Side-chain changes in a minibinder against a Fipvunavirus protein

The target was the DUF3127 domain-containing protein from Fipvunavirus.

Target sequence: MKVIGRRVLVEQTMTKKQTKIILTGKSAPEETFDITFKVLQLGEECPEGIINVGDVPIFTKHVDFHGAKIIEEVKDVKTILHTIVYYDEIIGVE

Starting binder sequence: SDDEVVDRMAEQAGYFLKSYFSREARRVLKEESYRAVRRVRDKVGMSPSDLYFKIIQAAIEARARSPEEVKRAVRRFVERALQ

Predicted starting complex, target first:
Amino acid sequence: MKVIGRRVLVEQTMTKKQTKIILTGKSAPEETFDITFKVLQLGEECPEGIINVGDVPIFTKHVDFHGAKIIEEVKDVKTILHTIVYYDEIIGVE
Amino acid sequence: SDDEVVDRMAEQAGYFLKSYFSREARRVLKEESYRAVRRVRDKVGMSPSDLYFKIIQAAIEARARSPEEVKRAVRRFVERALQ
Repeated sequence: MKVIGRRVLVEQTMTKKQTKIILTGKSAPEETFDITFKVLQLGEECPEGIINVGDVPIFTKHVDFHGAKIIEEVKDVKTILHTIVYYDEIIGVE
Repeated sequence: SDDEVVDRMAEQAGYFLKSYFSREARRVLKEESYRAVRRVRDKVGMSPSDLYFKIIQAAIEARARSPEEVKRAVRRFVERALQ
């Protein structure tokens, strides 16, 4: 998939994880979904050198995701999507 | 409760679900998932979080996009789980 204009291609990975939390002498296994993001590609109208491929984006509260292409549909532990956001909806990188 | 687990997992998967499903489709996915988890959890020996994860995968694998397609995909998942 090739993004154009002021758009950014983002990978989203949903992973199922188990975390054990021990508080006040009781332990409770807790399963959570972990969602991770990675910048894969920037369109040609994006400013250079500020957001780079491989960065972990931080989004505005009202980010709107456009289009989803399934890359890894069904796994026991993860699912991967490629989606598109506007550059200006990324407010930072980690 | 099982419903509370679904609520928490749906919140954690928020952006992921928004990327694939419309607002109405997400609402239907959650409502159908409440029912699906309650019906099949004890019969298949899976945790509510495992079931919800599998339900999301089943809907995506079926390429379900509309609320009606999501409803159908979740109900088909339940039918298979109870066979």

All structures and binding effects described here were computed, and none was measured.

The first step combined p.Ala13Glu and p.Glu61His in the starting binder, which served as the template. Ala13, in helix 1, lay against target Phe33, while Glu61, in helix 3, had no consistent partner. Per the predictions, the pair appeared to compromise binding, and the template stayed. Neither new side chain could be placed reliably. A carboxylate beside an aromatic ring may have been unfavorable, but the effects of the two changes could not be separated.

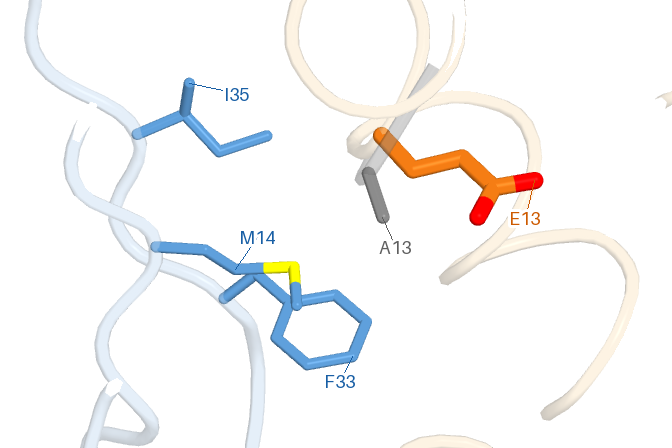
The p.Ala13Glu change, with the old side chain in gray, the new one in orange, and target Met14, Phe33 and Ile35 in blue. Each close-up shows one of several predicted models, with close polar atoms joined by dashes; the text follows the consensus of the predictions, so the two can differ.

The second step paired p.Met9Leu with p.Lys54Arg. Met9, in helix 1, touched target Glu31, Thr32 and Phe33, and Lys54, in helix 3, formed a salt bridge with target Asp76. With both changes built in, the binder was predicted to be a tighter partner, and it became the template. Leu9 covered target Thr32 and Phe33, while Arg54 kept the bridge and also rested against Asp76. Binder Ala13 and Ile56 lost touch with Phe33. Either the less flexible leucine or the broader charged group of arginine could have helped.

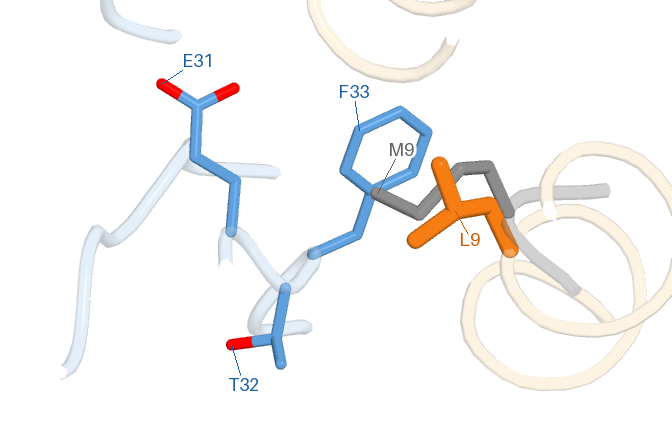
The p.Met9Leu change beside target Glu31, Thr32 and Phe33.

The third step made p.Gln57Ile in helix 3. Gln57 hydrogen-bonded to target Thr79 and to the backbone of target Val74, Asp76 and Lys78. Modelled binding dropped sharply, and the change was discarded. The position of Ile57 was uncertain. A hydrocarbon side chain cannot make the hydrogen bonds of an amide, so their loss was the likely cost.

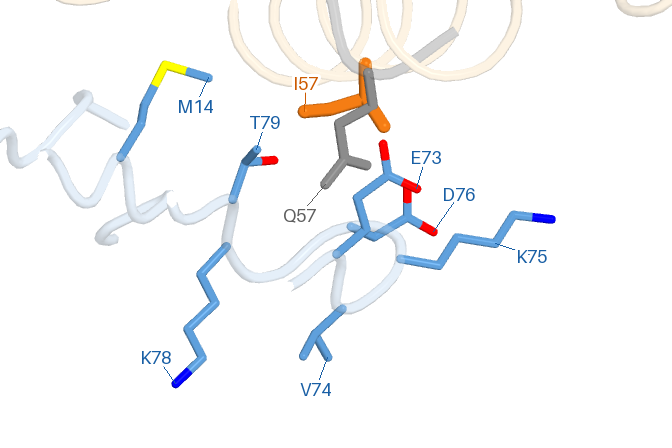
The p.Gln57Ile change with target Val74, Asp76, Lys78 and Thr79.

The fourth step introduced p.Phe16Gly in helix 1. Phe16 nestled among target Gln12, Met14, Ile35, Thr79 and Leu81, and its backbone hydrogen-bonded to that glutamine. The resulting complex was expected to be far less stable, so the template stood. Gly16 had no dependable placement. Removing the ring probably emptied a largely hydrophobic pocket, and glycine may also have loosened the helix.

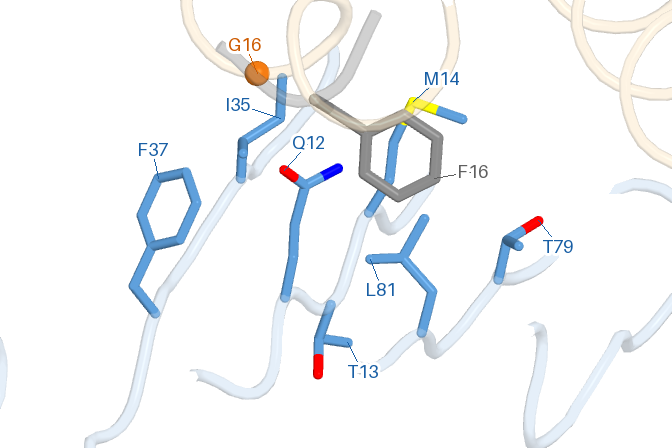
The p.Phe16Gly change among target Gln12, Met14, Ile35, Thr79 and Leu81.

The fifth step, p.Gln57Lys, returned to the glutamine that bonded to the target backbone and Thr79. In the model, this appeared to weaken binding, and Gln57 was retained. Lys57 and binder Glu61 both leaned on target Glu73, while binder Phe53 lost target Thr15. Lysine reproduced none of the glutamine's hydrogen bonds, suggesting that the site depended on the amide's donor and acceptor groups more than on polarity alone.

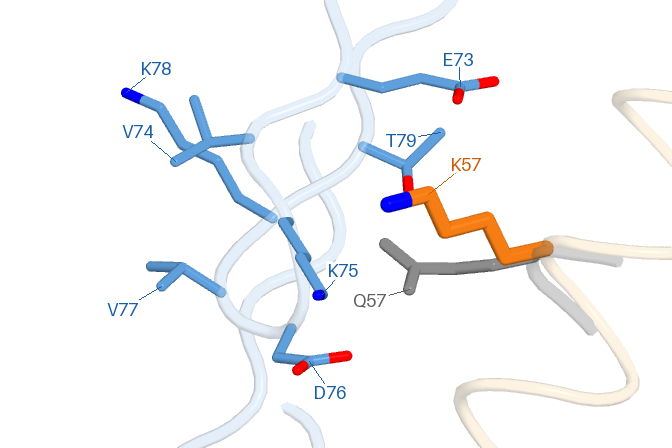
The p.Gln57Lys change along target residues Glu73 to Thr79.

The sixth step put p.Phe16Leu into the pocket where the ring met target Gln12, Met14, Ile35, Thr79 and Leu81. The target was predicted to find this binder a looser partner, and the template was unchanged. Leu16 kept the backbone hydrogen bond but packed against only Met14 and Leu81, and binder Phe53 again lost target Thr15. Together with the glycine result, this suggested that the pocket needed bulk as well as hydrophobicity.

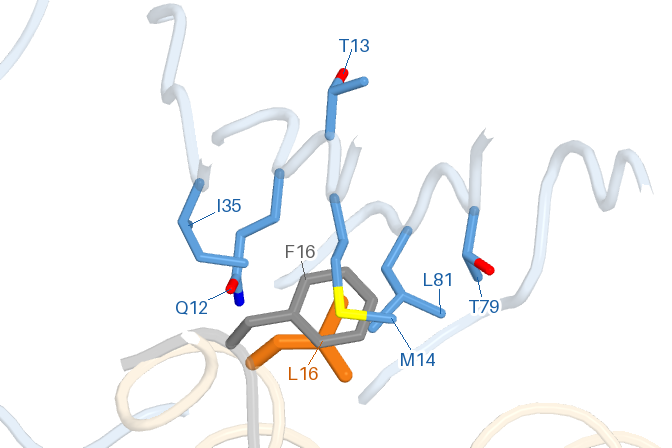
The p.Phe16Leu change with target Gln12, Met14, Ile35, Thr79 and Leu81.

The seventh step tried p.Ser19Ala in helix 1, where the serine hydrogen-bonded to target Gln12 and touched target Phe65 and Thr83. Binding rose, per the model, and Ala19 entered the template. The alanine kept only Phe65, while binder Phe16 picked up target Thr13 and binder Arg54 reached target Lys75. Alanine favors a helix more than serine does, and that advantage, at a similarly small size, may have outweighed the lost hydrogen bond.

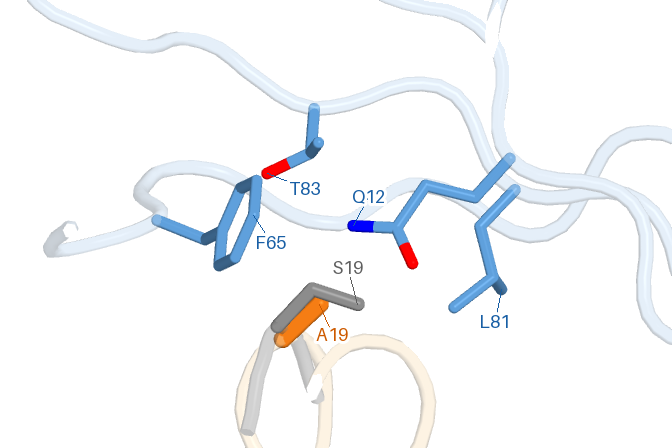
The p.Ser19Ala change near target Gln12, Phe65, Leu81 and Thr83.

The eighth step made p.Ile60Leu, at a helix 3 position resting on target Ile70. The complex was computed to be more stable, and the change was carried forward. Leu60 had the same partner, binder Tyr20 gained target Ala68, and binder Arg54 let go of target Lys75. Leucine branches farther from the backbone than isoleucine, so it plausibly suited the helix better while preserving the nonpolar contact.

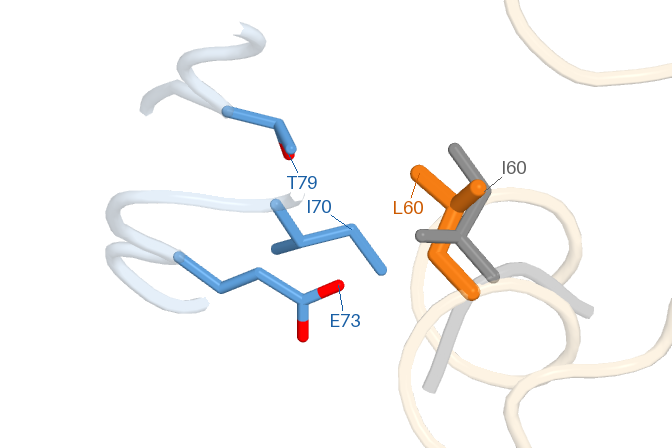
The p.Ile60Leu change beside target Ile70, Glu73 and Thr79.

The ninth step, p.Tyr52Ile, replaced a helix 3 ring that lay against target Phe33. By the predictions, it appeared to compromise binding severely, and Tyr52 stayed. Ile52 still touched Phe33, and binder Phe53 even regained target Thr15, so the contacts did not explain the result. Ring-to-ring packing may have supplied something that an aliphatic group could not.

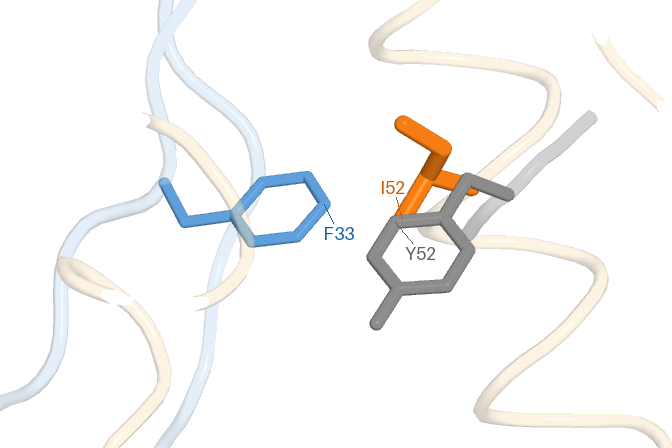
The p.Tyr52Ile change next to target Phe33.

The tenth step reversed a charge with p.Glu61Lys. In the template, Glu61 now sat close to target Glu73, another negative residue. The variant was predicted to be about as tight a partner as before and was not adopted. Lys61 only grazed Glu73, and the backbone of binder Tyr15 gained a hydrogen bond to target Gln12. No salt bridge formed, which may be why the reversal brought no clear benefit.

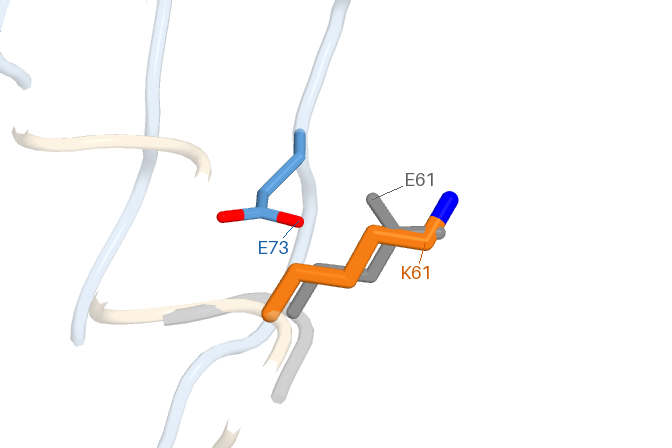
The p.Glu61Lys change near target Glu73.

The eleventh step tried p.Ala19Leu, enlarging the side chain that touched target Phe65. Computed binding dropped, and the template kept alanine. Leu19 reached target Gln12, Phe37, Phe59, Val63 and Val85, but its neighbors rearranged. Binder Tyr15 lost target Phe65, binder Phe16 lost its backbone bond to target Gln12, and binder Lys18 moved its hydrogen bond from the backbone of target Val63 to that of Lys61. Although binder Tyr20 gained target Leu81, the extra bulk seemed to disturb the seating of helix 1.

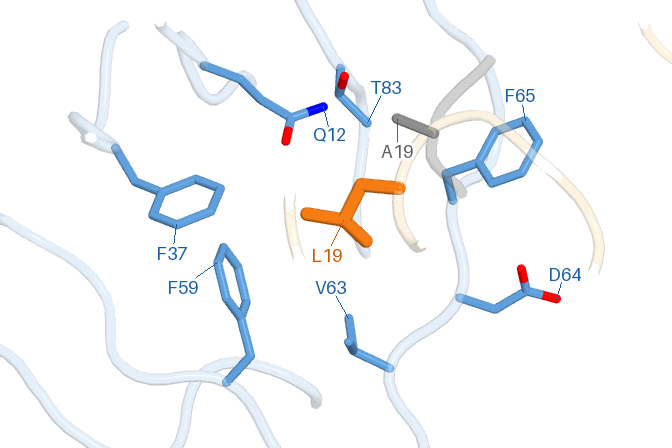
The p.Ala19Leu change among target Gln12, Phe37, Phe59, Val63 and Phe65.

The twelfth step introduced p.Phe53Val in helix 3. Phe53 spanned target Met14, Lys16, Phe33, Asp76, Val77 and Lys78. With valine there, the predicted complex was much less stable, and the change was dropped. Val53 held only Lys16 and Phe33. Binder Arg8 lost its bonds to target Glu30 and Glu31, and binder Leu9 lost Phe33, while binder Tyr20, Leu60 and Arg63 found new partners. Valine was probably too short to bridge the target strands as the ring had.

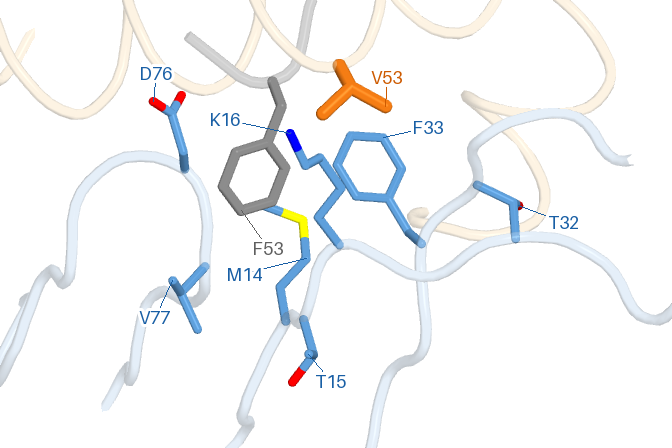
The p.Phe53Val change with target Met14, Lys16, Phe33, Asp76 and Val77.

The thirteenth step made p.Ile56Phe, one helical turn along, where isoleucine touched target Met14 and Phe33. Per the model, this appeared to damage binding greatly, so Ile56 remained. Phe56 kept only Met14. Binder Leu9 lost target Thr32 and Phe33, and binder Arg8 lost the backbone of target Glu31, though binder Arg63 gained a salt bridge to target Glu73. The ring may have been too large for the space, pushing part of helix 1 off the target.

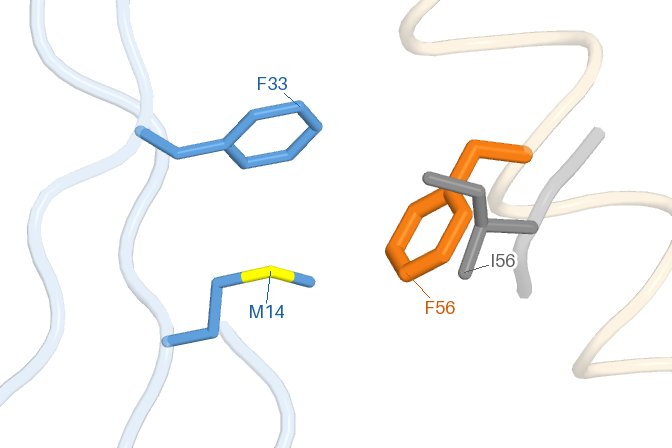
The p.Ile56Phe change beside target Met14 and Phe33.

The fourteenth step, p.Pro48Ala, altered a residue at the start of helix 3 that made no lasting contact with the target. The binder was predicted to become a tighter partner, and this variant took over as the template. Ala48 also stayed clear of the target, while the backbone of binder Tyr15 gained a hydrogen bond to target Gln12. Any benefit was presumably indirect, perhaps through the way the helix began.

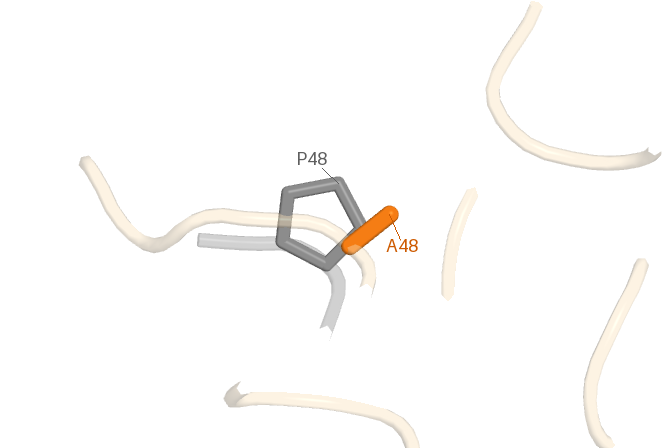
The p.Pro48Ala change, with no target residue near enough to be drawn.

The fifteenth step tried p.Glu61Ile, removing the negative charge near target Glu73. Binding fell steeply in the model, and the template was left alone. Ile61 scarcely reached Glu73, and binder Ile56 lost target Phe33. These small shifts did not readily account for so large an effect. A nonpolar side chain branched close to the backbone may have suited this helical position less well than glutamate or lysine.

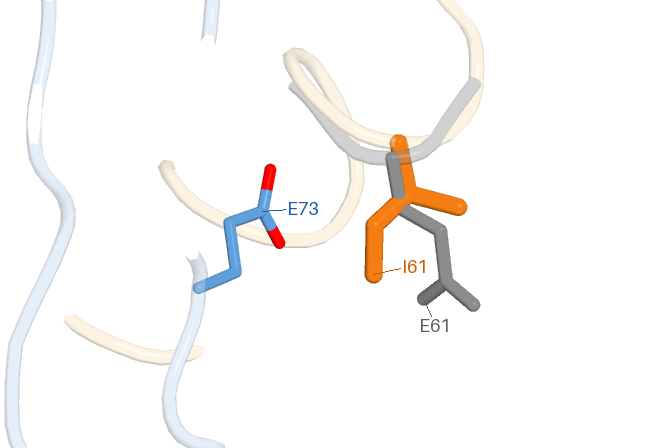
The p.Glu61Ile change near target Glu73.

The sixteenth step applied p.Glu61Lys to the template now carrying Ala48, in which Glu61 still neighbored target Glu73. The complex was expected to be about as stable as before, and glutamate stayed. Lys61 again just brushed Glu73, supporting the inference that charge at this position mattered little.

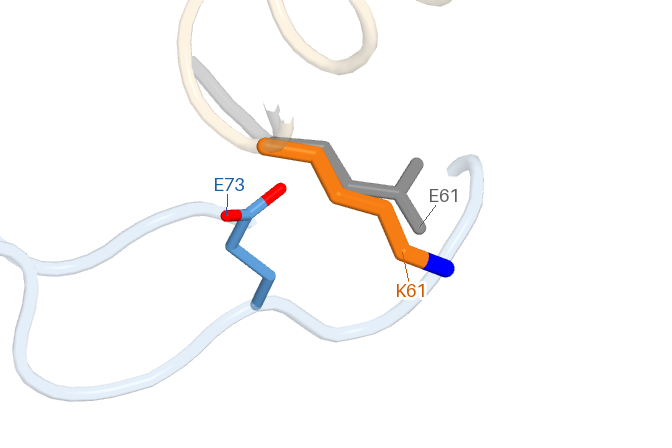
The p.Glu61Lys change shown with target Glu73.

The seventeenth step combined p.Ser49Ala with p.Glu61Lys. Ser49, early in helix 3, touched and hydrogen-bonded to target Glu31, and Glu61 lay near target Glu73. In the predictions, the pair appeared roughly neutral, and neither change was kept. Ala49 still touched Glu31 without the hydrogen bond, and Lys61 hardly met Glu73. Since the lysine alone had made little difference, the serine's bond was probably dispensable.

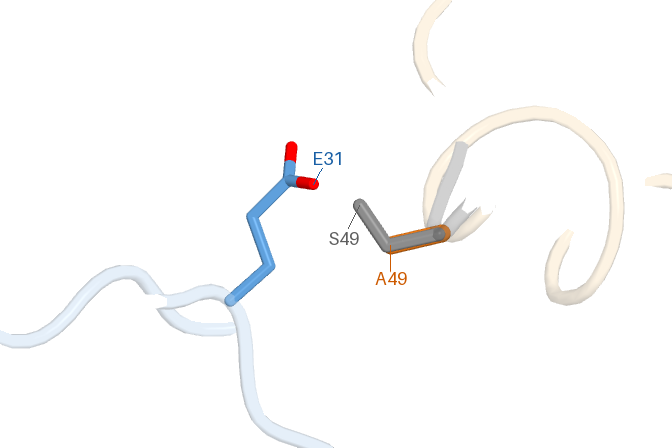
The p.Ser49Ala change beside target Glu31.

The eighteenth step made p.Arg63Val in the loop after helix 3, where the arginine leaned on target Ile70. The target was predicted to find this binder a tighter partner, and it became the template. The new valine had no persistent target contact. Binder Lys18 gained target Phe65 and binder Ala19 gained target Leu81, while binder Phe16 stopped packing against target Gln12. The local contacts offered no explanation, although helix 1 may have settled more favorably.

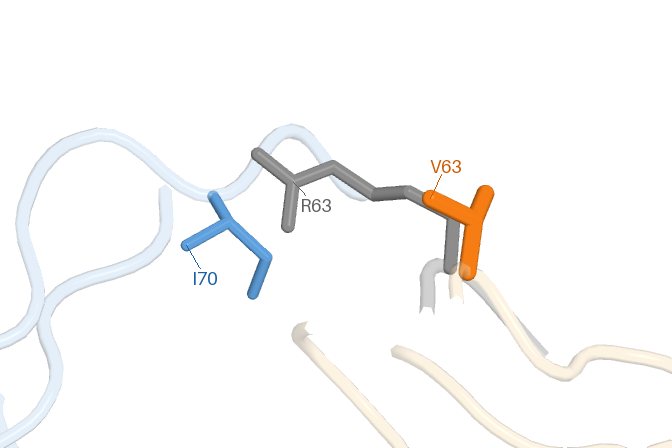
The p.Arg63Val change near target Ile70.

That template was the best design overall. It carried p.Met9Leu, p.Ser19Ala, p.Pro48Ala, p.Lys54Arg, p.Ile60Leu and p.Arg63Val, was predicted to bind far better than the starting binder, and had a confidently modelled interface.

Final binder sequence: SDDEVVDRLAEQAGYFLKAYFSREARRVLKEESYRAVRRVRDKVGMSASDLYFRIIQAALEAVARSPEEVKRAVRRFVERALQ

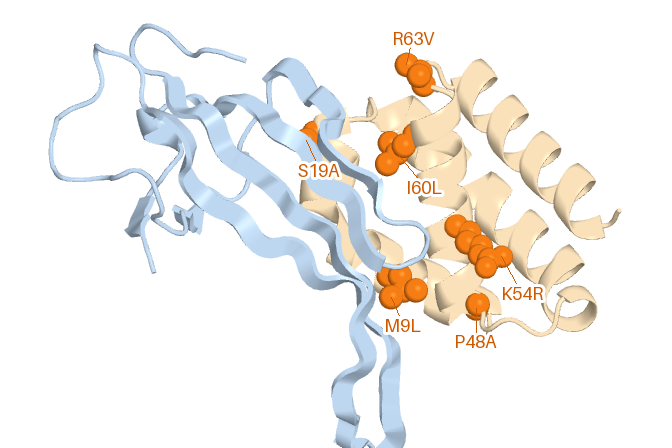
The whole final complex, with the target in pale blue, the binder in pale orange, and side chains that differ from the start as orange spheres.

The predictions favored a binder whose helices 1 and 3 covered the target's nonpolar surface around Met14, Phe33 and Leu81 with side chains of closely matched size. On the binder, that meant aromatic rings at Phe16, Tyr52 and Phe53, a medium aliphatic group at Ile56, a small alanine at position 19, and Leu60 against target Ile70. Among the polar residues tested, Gln57 stood out, with its amide tied to the target backbone and Thr79. Salt bridges from binder Arg8, Asp50 and Arg54 to target Glu30, Lys16 and Asp76, respectively, accompanied this core, though their individual worth was not isolated, and Arg54 was favored only together with Leu9. Binder Ala48 and Val63 were preferred without steadily touching the target.

The predictions disfavored shrinking those aromatic residues, replacing the amide at 57, adding bulk at 19 or 56, and placing isoleucine at 61. Glutamate at 13 was suspect, but was tried only alongside histidine at 61. Reversing the charge at 61 brought no clear predicted gain, and extra contacts at one position did not pay when its neighbors lost theirs.